Biochemist: A tryptophan sits in a loop at the site on our target, a YdhG-like domain-containing protein. The binder is a 73-residue helical minibinder.

Target: MSEADWRDAVIERVRQLIRAADPAVVETVKWKKPSNPAGVPVWERGGILCTGETYKDKVKLTFAQGAALPDPAGLFNASLDAGTRRAIDLREGDALDEQAFATLIRAAVAQNLASGAA

Starting binder: SSPAAAALAALLARLVKNKGTEEDKKLYREFKRSKNPREAIRIALDILMAMEDLTPEEAKELEELIKKYRKEQ

Here is the predicted structure of the unmutated complex.
């Protein structure tokens, strides 16, 4: 078994959590390039919510408006000094608080809809 | 109008002209045709997330202008 299997499993679980949290969220694959021919899953509703990038030793879930989201469970652990973005780095064996993640997804949707509703 | 909006538009124009893909340029045209500040901010965030060739300094500058423009609203 390769290390790629655990990262694919994390992405698949994240996909399931996002779909369950808000079935109107759309997943697309963007940014295909020779170094990453599979591209990057991008989850959108009213704009980009987050992306799921796969690295050798981690999966990075970057939230486009993460700096504006409440995060009482403390899920964000990367990009903490960015002006708008925040990220969750997940390494092999890390547990994701799934209920908190679903809540964070719903908050990201609400933020996007408020920003785009005028 | 807003100084942050003007600065944001100018920065996006330069970034997209200098290093944008055709898809980035289409997003920029949508940004320019946006009907209100909230739509403009949403599209600017989409450009931030889409452009792969931004330096850390460029991404930070863009983020700061988006944040400033949002605060003005």
């Amino acid at each position: 078994m390769s290390e790629a299997d655990w990262r694919d499993a994390v992405i698949e679980r994240v996909r399931q959590l996002i779909r369950a949290a808000d079935p109107a969220v759309v997943e697309t694959v963007k940014w295909k390039k020779p170094s990453n021919p599979a591209g990057v899953p991008v989850w959108e509703r009213g704009g980009i919510l987050c992306t799921g990038e796969t690295y050798k030793d981690k999966v990075k879930l970057t939230f486009a408006q993460g700096a504006a989201l409440p995060d009482p469970a403390g899920l964000f652990n990367a990009s903490l000094d960015a002006g708008t973005r925040r990220a969750i780095d997940l390494r092999e064996g890390d547990a994701l608080d799934e209920q908190a993640f679903a809540t964070l997804i719903r908050a990201a949707v609400a933020q996007n809809l408020a920003s785009g509703a005028a | 109008s807003s100084p942050a909006a003007a600065a944001l538009a100018a920065l996006l124009a330069r970034l997209v002209k200098n290093k944008g893909t055709e898809e980035d340029k289409k997003l920029y045209r949508e940004f320019k045709r946006s009907k209100n500040p909230r739509e403009a901010i949403r599209i600017a965030l989409d450009i931030l997330m889409a452009m792969e060739d931004l330096t850390p300094e460029e991404a930070k500058e863009l983020e700061e202008l988006i944040k400033k423009y949002r605060k003005e609203q």

Structural biologist: Structures and outcomes here are all computed predictions about the interface, not measurements. Each mutant is compared with the reference, the best design so far.

Biochemist: What's the predicted effect of the binder replacement A50T?

Structural biologist: Positive, so it becomes the reference. In helix 3, alanine rests against the target's W31. Threonine makes a backbone hydrogen bond to W31 and touches the target's K30, probably helped by its extra bulk. The binder's E23 gains a salt bridge to K30, while its M49 loses contact with W31.

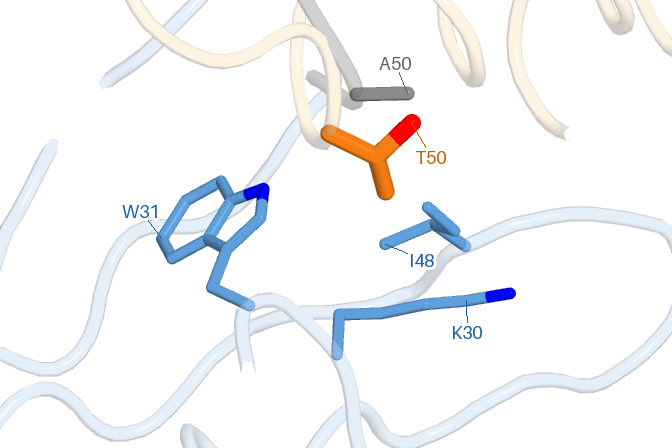
A50T, with the old side chain gray, the new one orange, and target K30, W31 and I48 blue. Throughout, dashed lines are the polar contacts of just the one model drawn; the discussion ignores those that don't recur across predictions.

Biochemist: If D46Y were the only difference, would predicted binding stay the same?

Structural biologist: No, it rises greatly, and we keep it. In helix 3, aspartate touches the target's I48 and hydrogen-bonds to its backbone. Tyrosine lies against target E44 and I48 and hydrogen-bonds to K30 and E44. Longer reach and less negative charge near E44 may both help. Elsewhere, binder R38 bonds to the backbone of target A117, and binder E63 and K67 meet target A82 and G83, respectively.

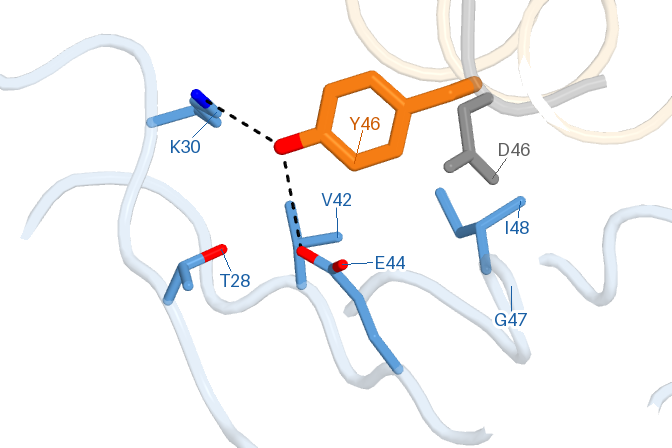
D46Y beside target K30, E44 and I48.

Biochemist: Is R70Y modelled as stronger or weaker than this reference?

Structural biologist: Far weaker. The helix 4 arginine only grazes target Q65, A68 and Q111, and the mutant has no reliable placement. A rigid ring may suit this polar edge poorly.

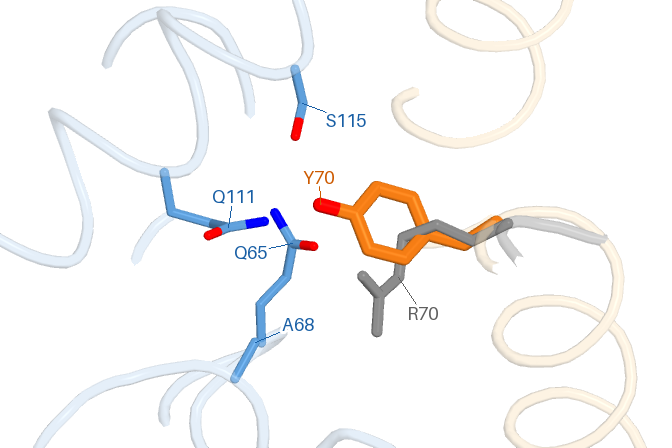
R70Y overlaid on the earlier pose, near target Q65, A68 and Q111.

Biochemist: What is E23Y's expected effect on binding?

Structural biologist: Strongly negative. Either residue in helix 2 only brushes target K30, though losing the negative charge nearby may matter. Binder R38 and E63 also lose their hydrogen bonds to the target backbone at A117 and G83.

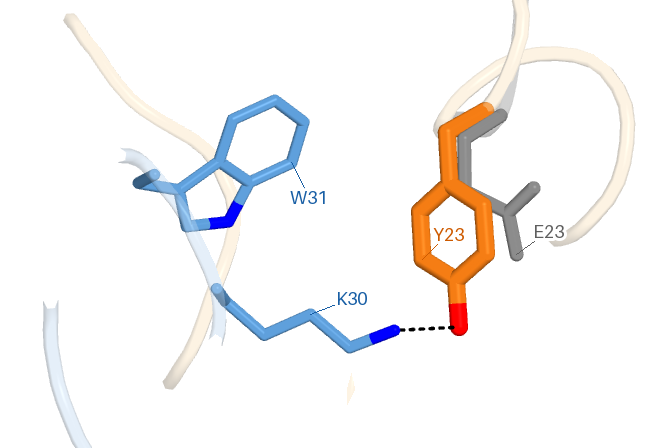
E23Y near target K30 and W31.

Biochemist: Would predicted binding hold steady with Y46L?

Structural biologist: No, it falls sharply, and the binding mode becomes uncertain. Leucine cannot make tyrosine's hydrogen bonds to target K30 and E44, so hydrophobicity alone seems insufficient.

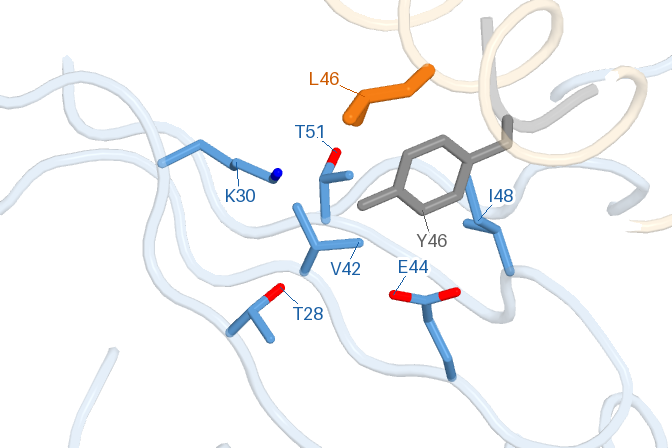
Y46L among target K30, E44 and I48.

Biochemist: Does K60L come out stronger or weaker?

Structural biologist: Much weaker in the prediction, with no dependable pose. The helix 4 lysine hardly meets target R85, so the contacts don't explain the drop.

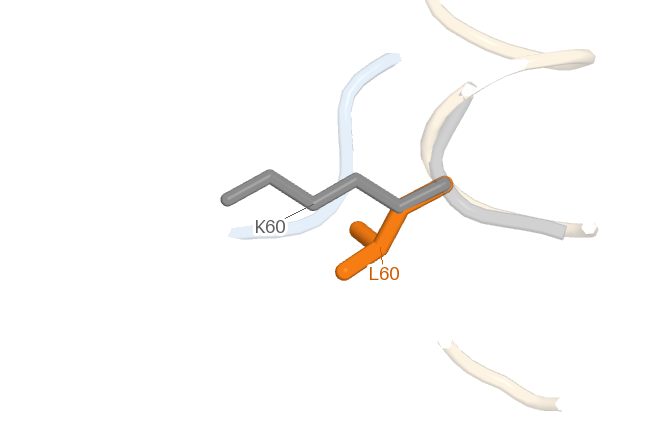
K60L overlaid on the earlier pose, with no target residue close enough to draw.

Biochemist: How does Y46W affect computed binding?

Structural biologist: Very negatively. Tryptophan lies against target V42, E44 and I48, but the hydrogen bonds to K30 and E44 disappear, as does binder R38's bond to target A117. That suggests tyrosine's hydroxyl matters more than a larger ring.

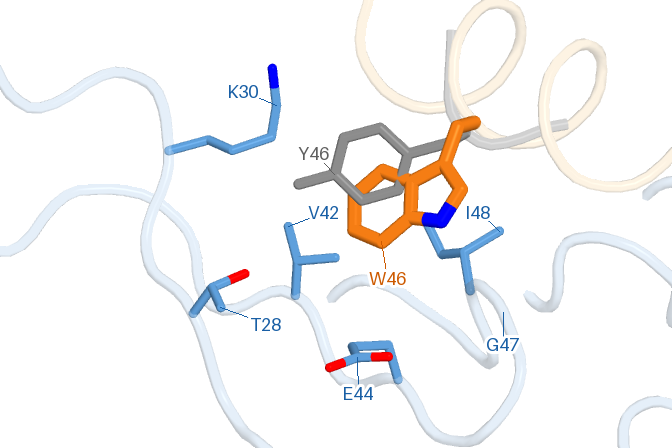
Y46W beside target K30, V42, E44 and I48.

Biochemist: With L48F alone, would binding be unchanged?

Structural biologist: No, it is predicted to drop steeply. The helix 3 leucine leans on target R85, while the mutant cannot be placed with confidence. Phenylalanine may be too bulky there.

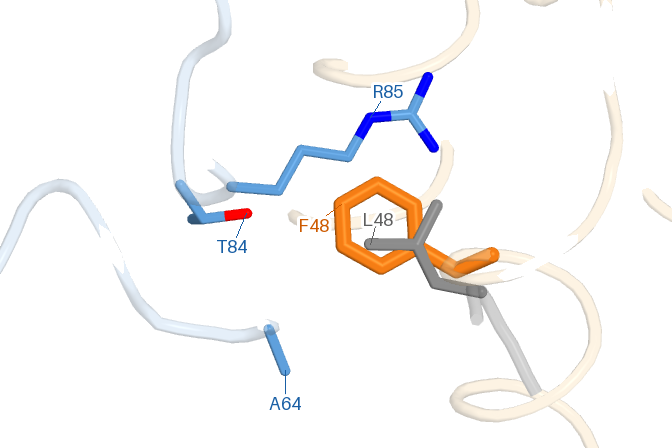
L48F near target A64, T84 and R85.

Biochemist: Is E23F expected to bind more or less tightly?

Structural biologist: Far less tightly, with no convincing pose. Glutamate's marginal contact with target K30 explains little, but both aromatic replacements remove a charge that may attract that lysine.

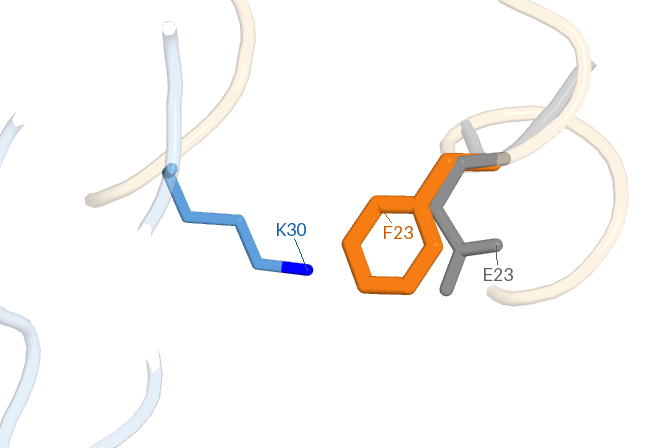
E23F overlaid on the earlier pose, near target K30.

Biochemist: What effect is predicted for R42L?

Structural biologist: A large negative one. The helix 3 arginine rests on target G47, and the mutant's placement is uncertain. A long, polar side chain may fit that loop better.

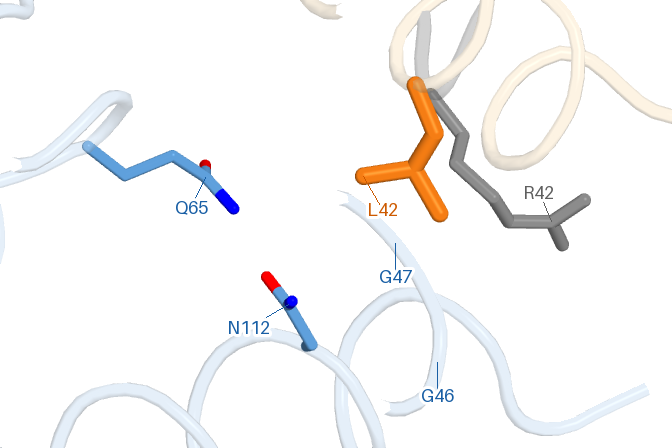
R42L overlaid on the earlier pose, near target G46, G47 and N112.

Biochemist: Would R42H leave modelled binding as it is?

Structural biologist: No, it decreases greatly. Histidine contacts target N112 and S115 instead of G47, and binder R38 loses its bond to target A117. The new contacts apparently cannot substitute for arginine's reach or charge.

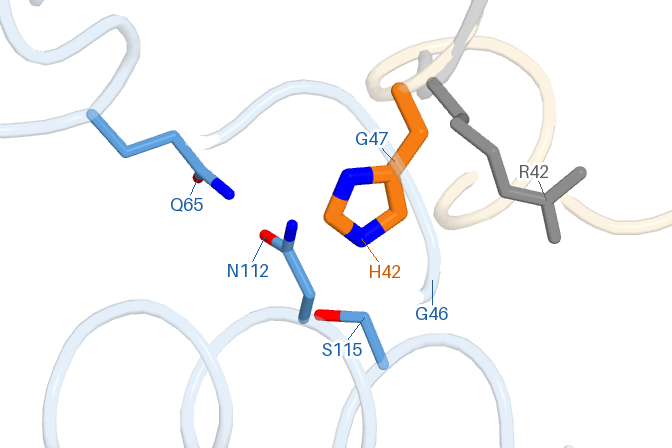
R42H near target G47, N112 and S115.

Biochemist: Is E63D stronger or weaker than the reference?

Structural biologist: Stronger, by prediction, and it becomes the new reference. From helix 4, both acids nestle against the target's A82 to R85 loop, hydrogen-bond to G83 and T84, and form a salt bridge with R85. Aspartate gives up the bond to R85's backbone, and binder R38 loses its bond to target A117. However, binder L45 now touches target A64, and binder I66 touches target T84. Perhaps the shorter acid lets the helices settle closer.

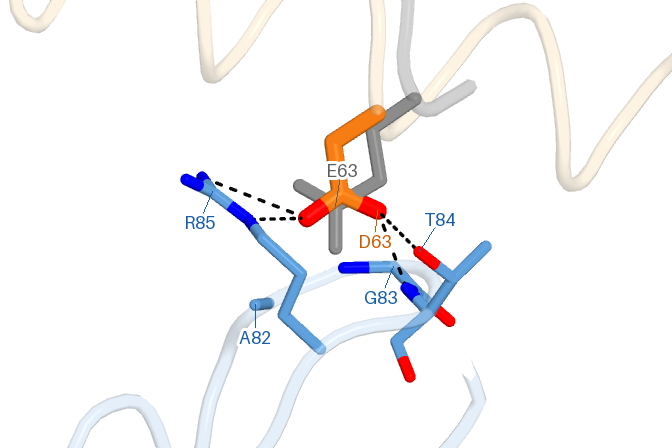
E63D against target A82, G83, T84 and R85.

Biochemist: What does A59Q do to expected binding?

Structural biologist: It weakens it greatly, leaving no trustworthy pose. The helix 4 alanine only skims target R85. Glutamine might crowd that spot, but the contacts don't establish this.

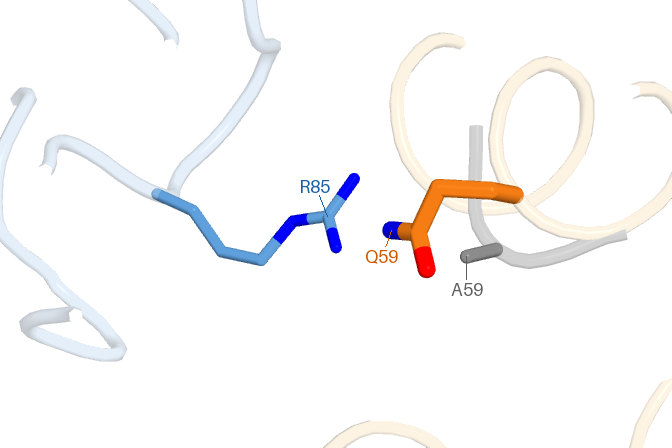
A59Q overlaid on the earlier pose, near target R85.

Biochemist: Would binding stay the same with L45I?

Structural biologist: No, it is computed to decrease. Both isomers in helix 3 touch target A64 and Q65, but binder Y46 and T50 lose their contacts with target K30, including tyrosine's hydrogen bond. Branching nearer the backbone may shift the helix.

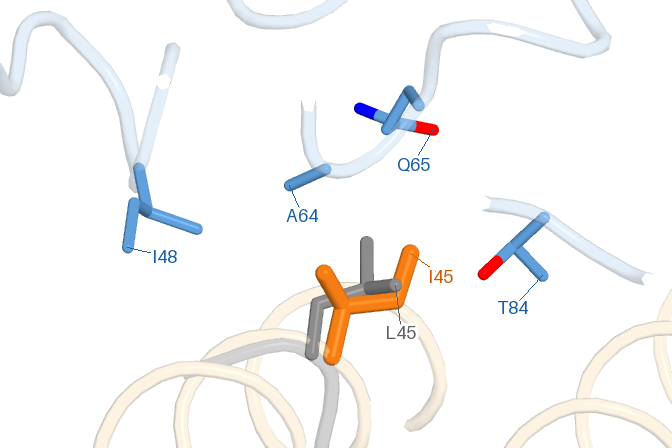
L45I beside target I48, A64 and Q65.

Biochemist: Is D63N a stronger or weaker binder in the model?

Structural biologist: Much weaker, with no reliable binding mode. Asparagine is close to aspartate in size but neutral, which points to the salt bridge with target R85 as important.

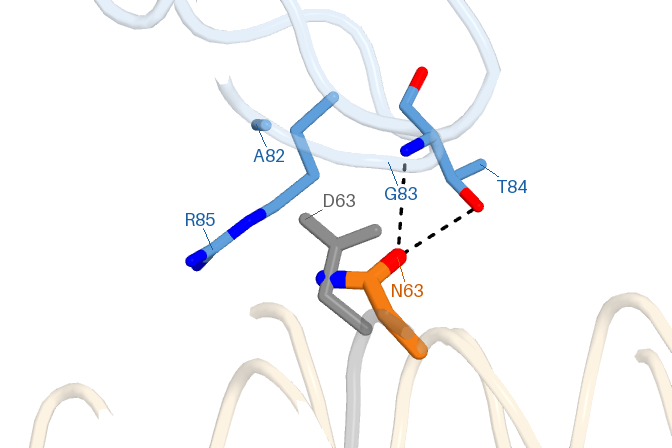
D63N near target G83, T84 and R85.

Biochemist: What's the predicted effect of R70K?

Structural biologist: Neutral, so the reference stays. Arginine hydrogen-bonds to target Q65 in this reference, and lysine does too. Unlike tyrosine, both are flexible and positively charged, which may be what this position needs.

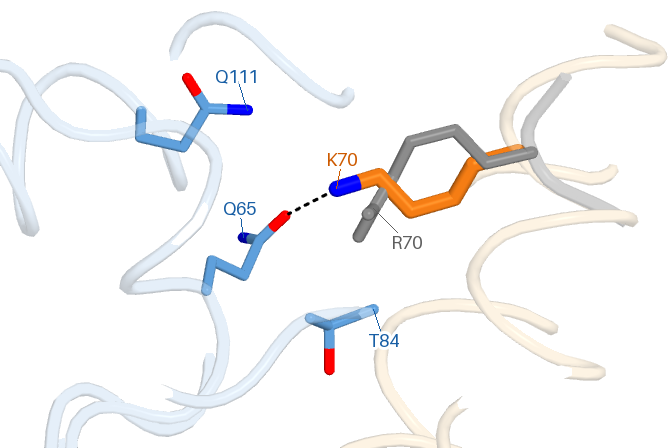
R70K near target Q65, T84 and Q111.

Biochemist: Which design is best overall?

Structural biologist: D46Y/A50T/E63D, predicted to bind far better than the start, with a confidently modelled interface.

Final binder: SSPAAAALAALLARLVKNKGTEEDKKLYREFKRSKNPREAIRIALYILMTMEDLTPEEAKELDELIKKYRKEQ

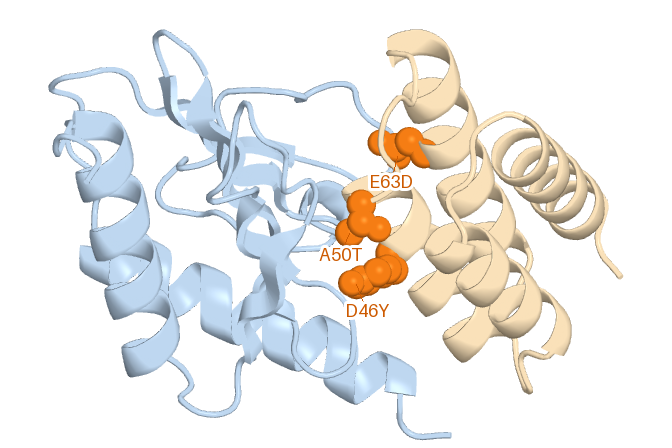
The final complex, with the target pale blue, the binder pale orange, and the D46Y/A50T/E63D side chains as orange spheres.

Biochemist: So what does this target want from a binder?

Structural biologist: The predictions favor an interface carried by helices 3 and 4. Binder position 46 wants tyrosine, with its ring on target I48 and its hydroxyl reaching K30 and E44. Position 63 wants a short acid for the target loop ending at R85, and position 50 prefers threonine to alanine beside target K30 and W31.

Between them, binder L45, L48 and M49 supply nonpolar packing around target I48, A64 and R85. At the edges, binder E23 and E52 pair with target K30 and K33, binder R42 covers target G47, and arginine or lysine at 70 reaches target Q65.

On the binder, the predictions argue against aromatics at 23, 48 and 70, leucine or tryptophan at 46, isoleucine at 45, leucine or histidine at 42, and a neutral amide at 63. They also favor keeping A59 and K60, however little those touch the target.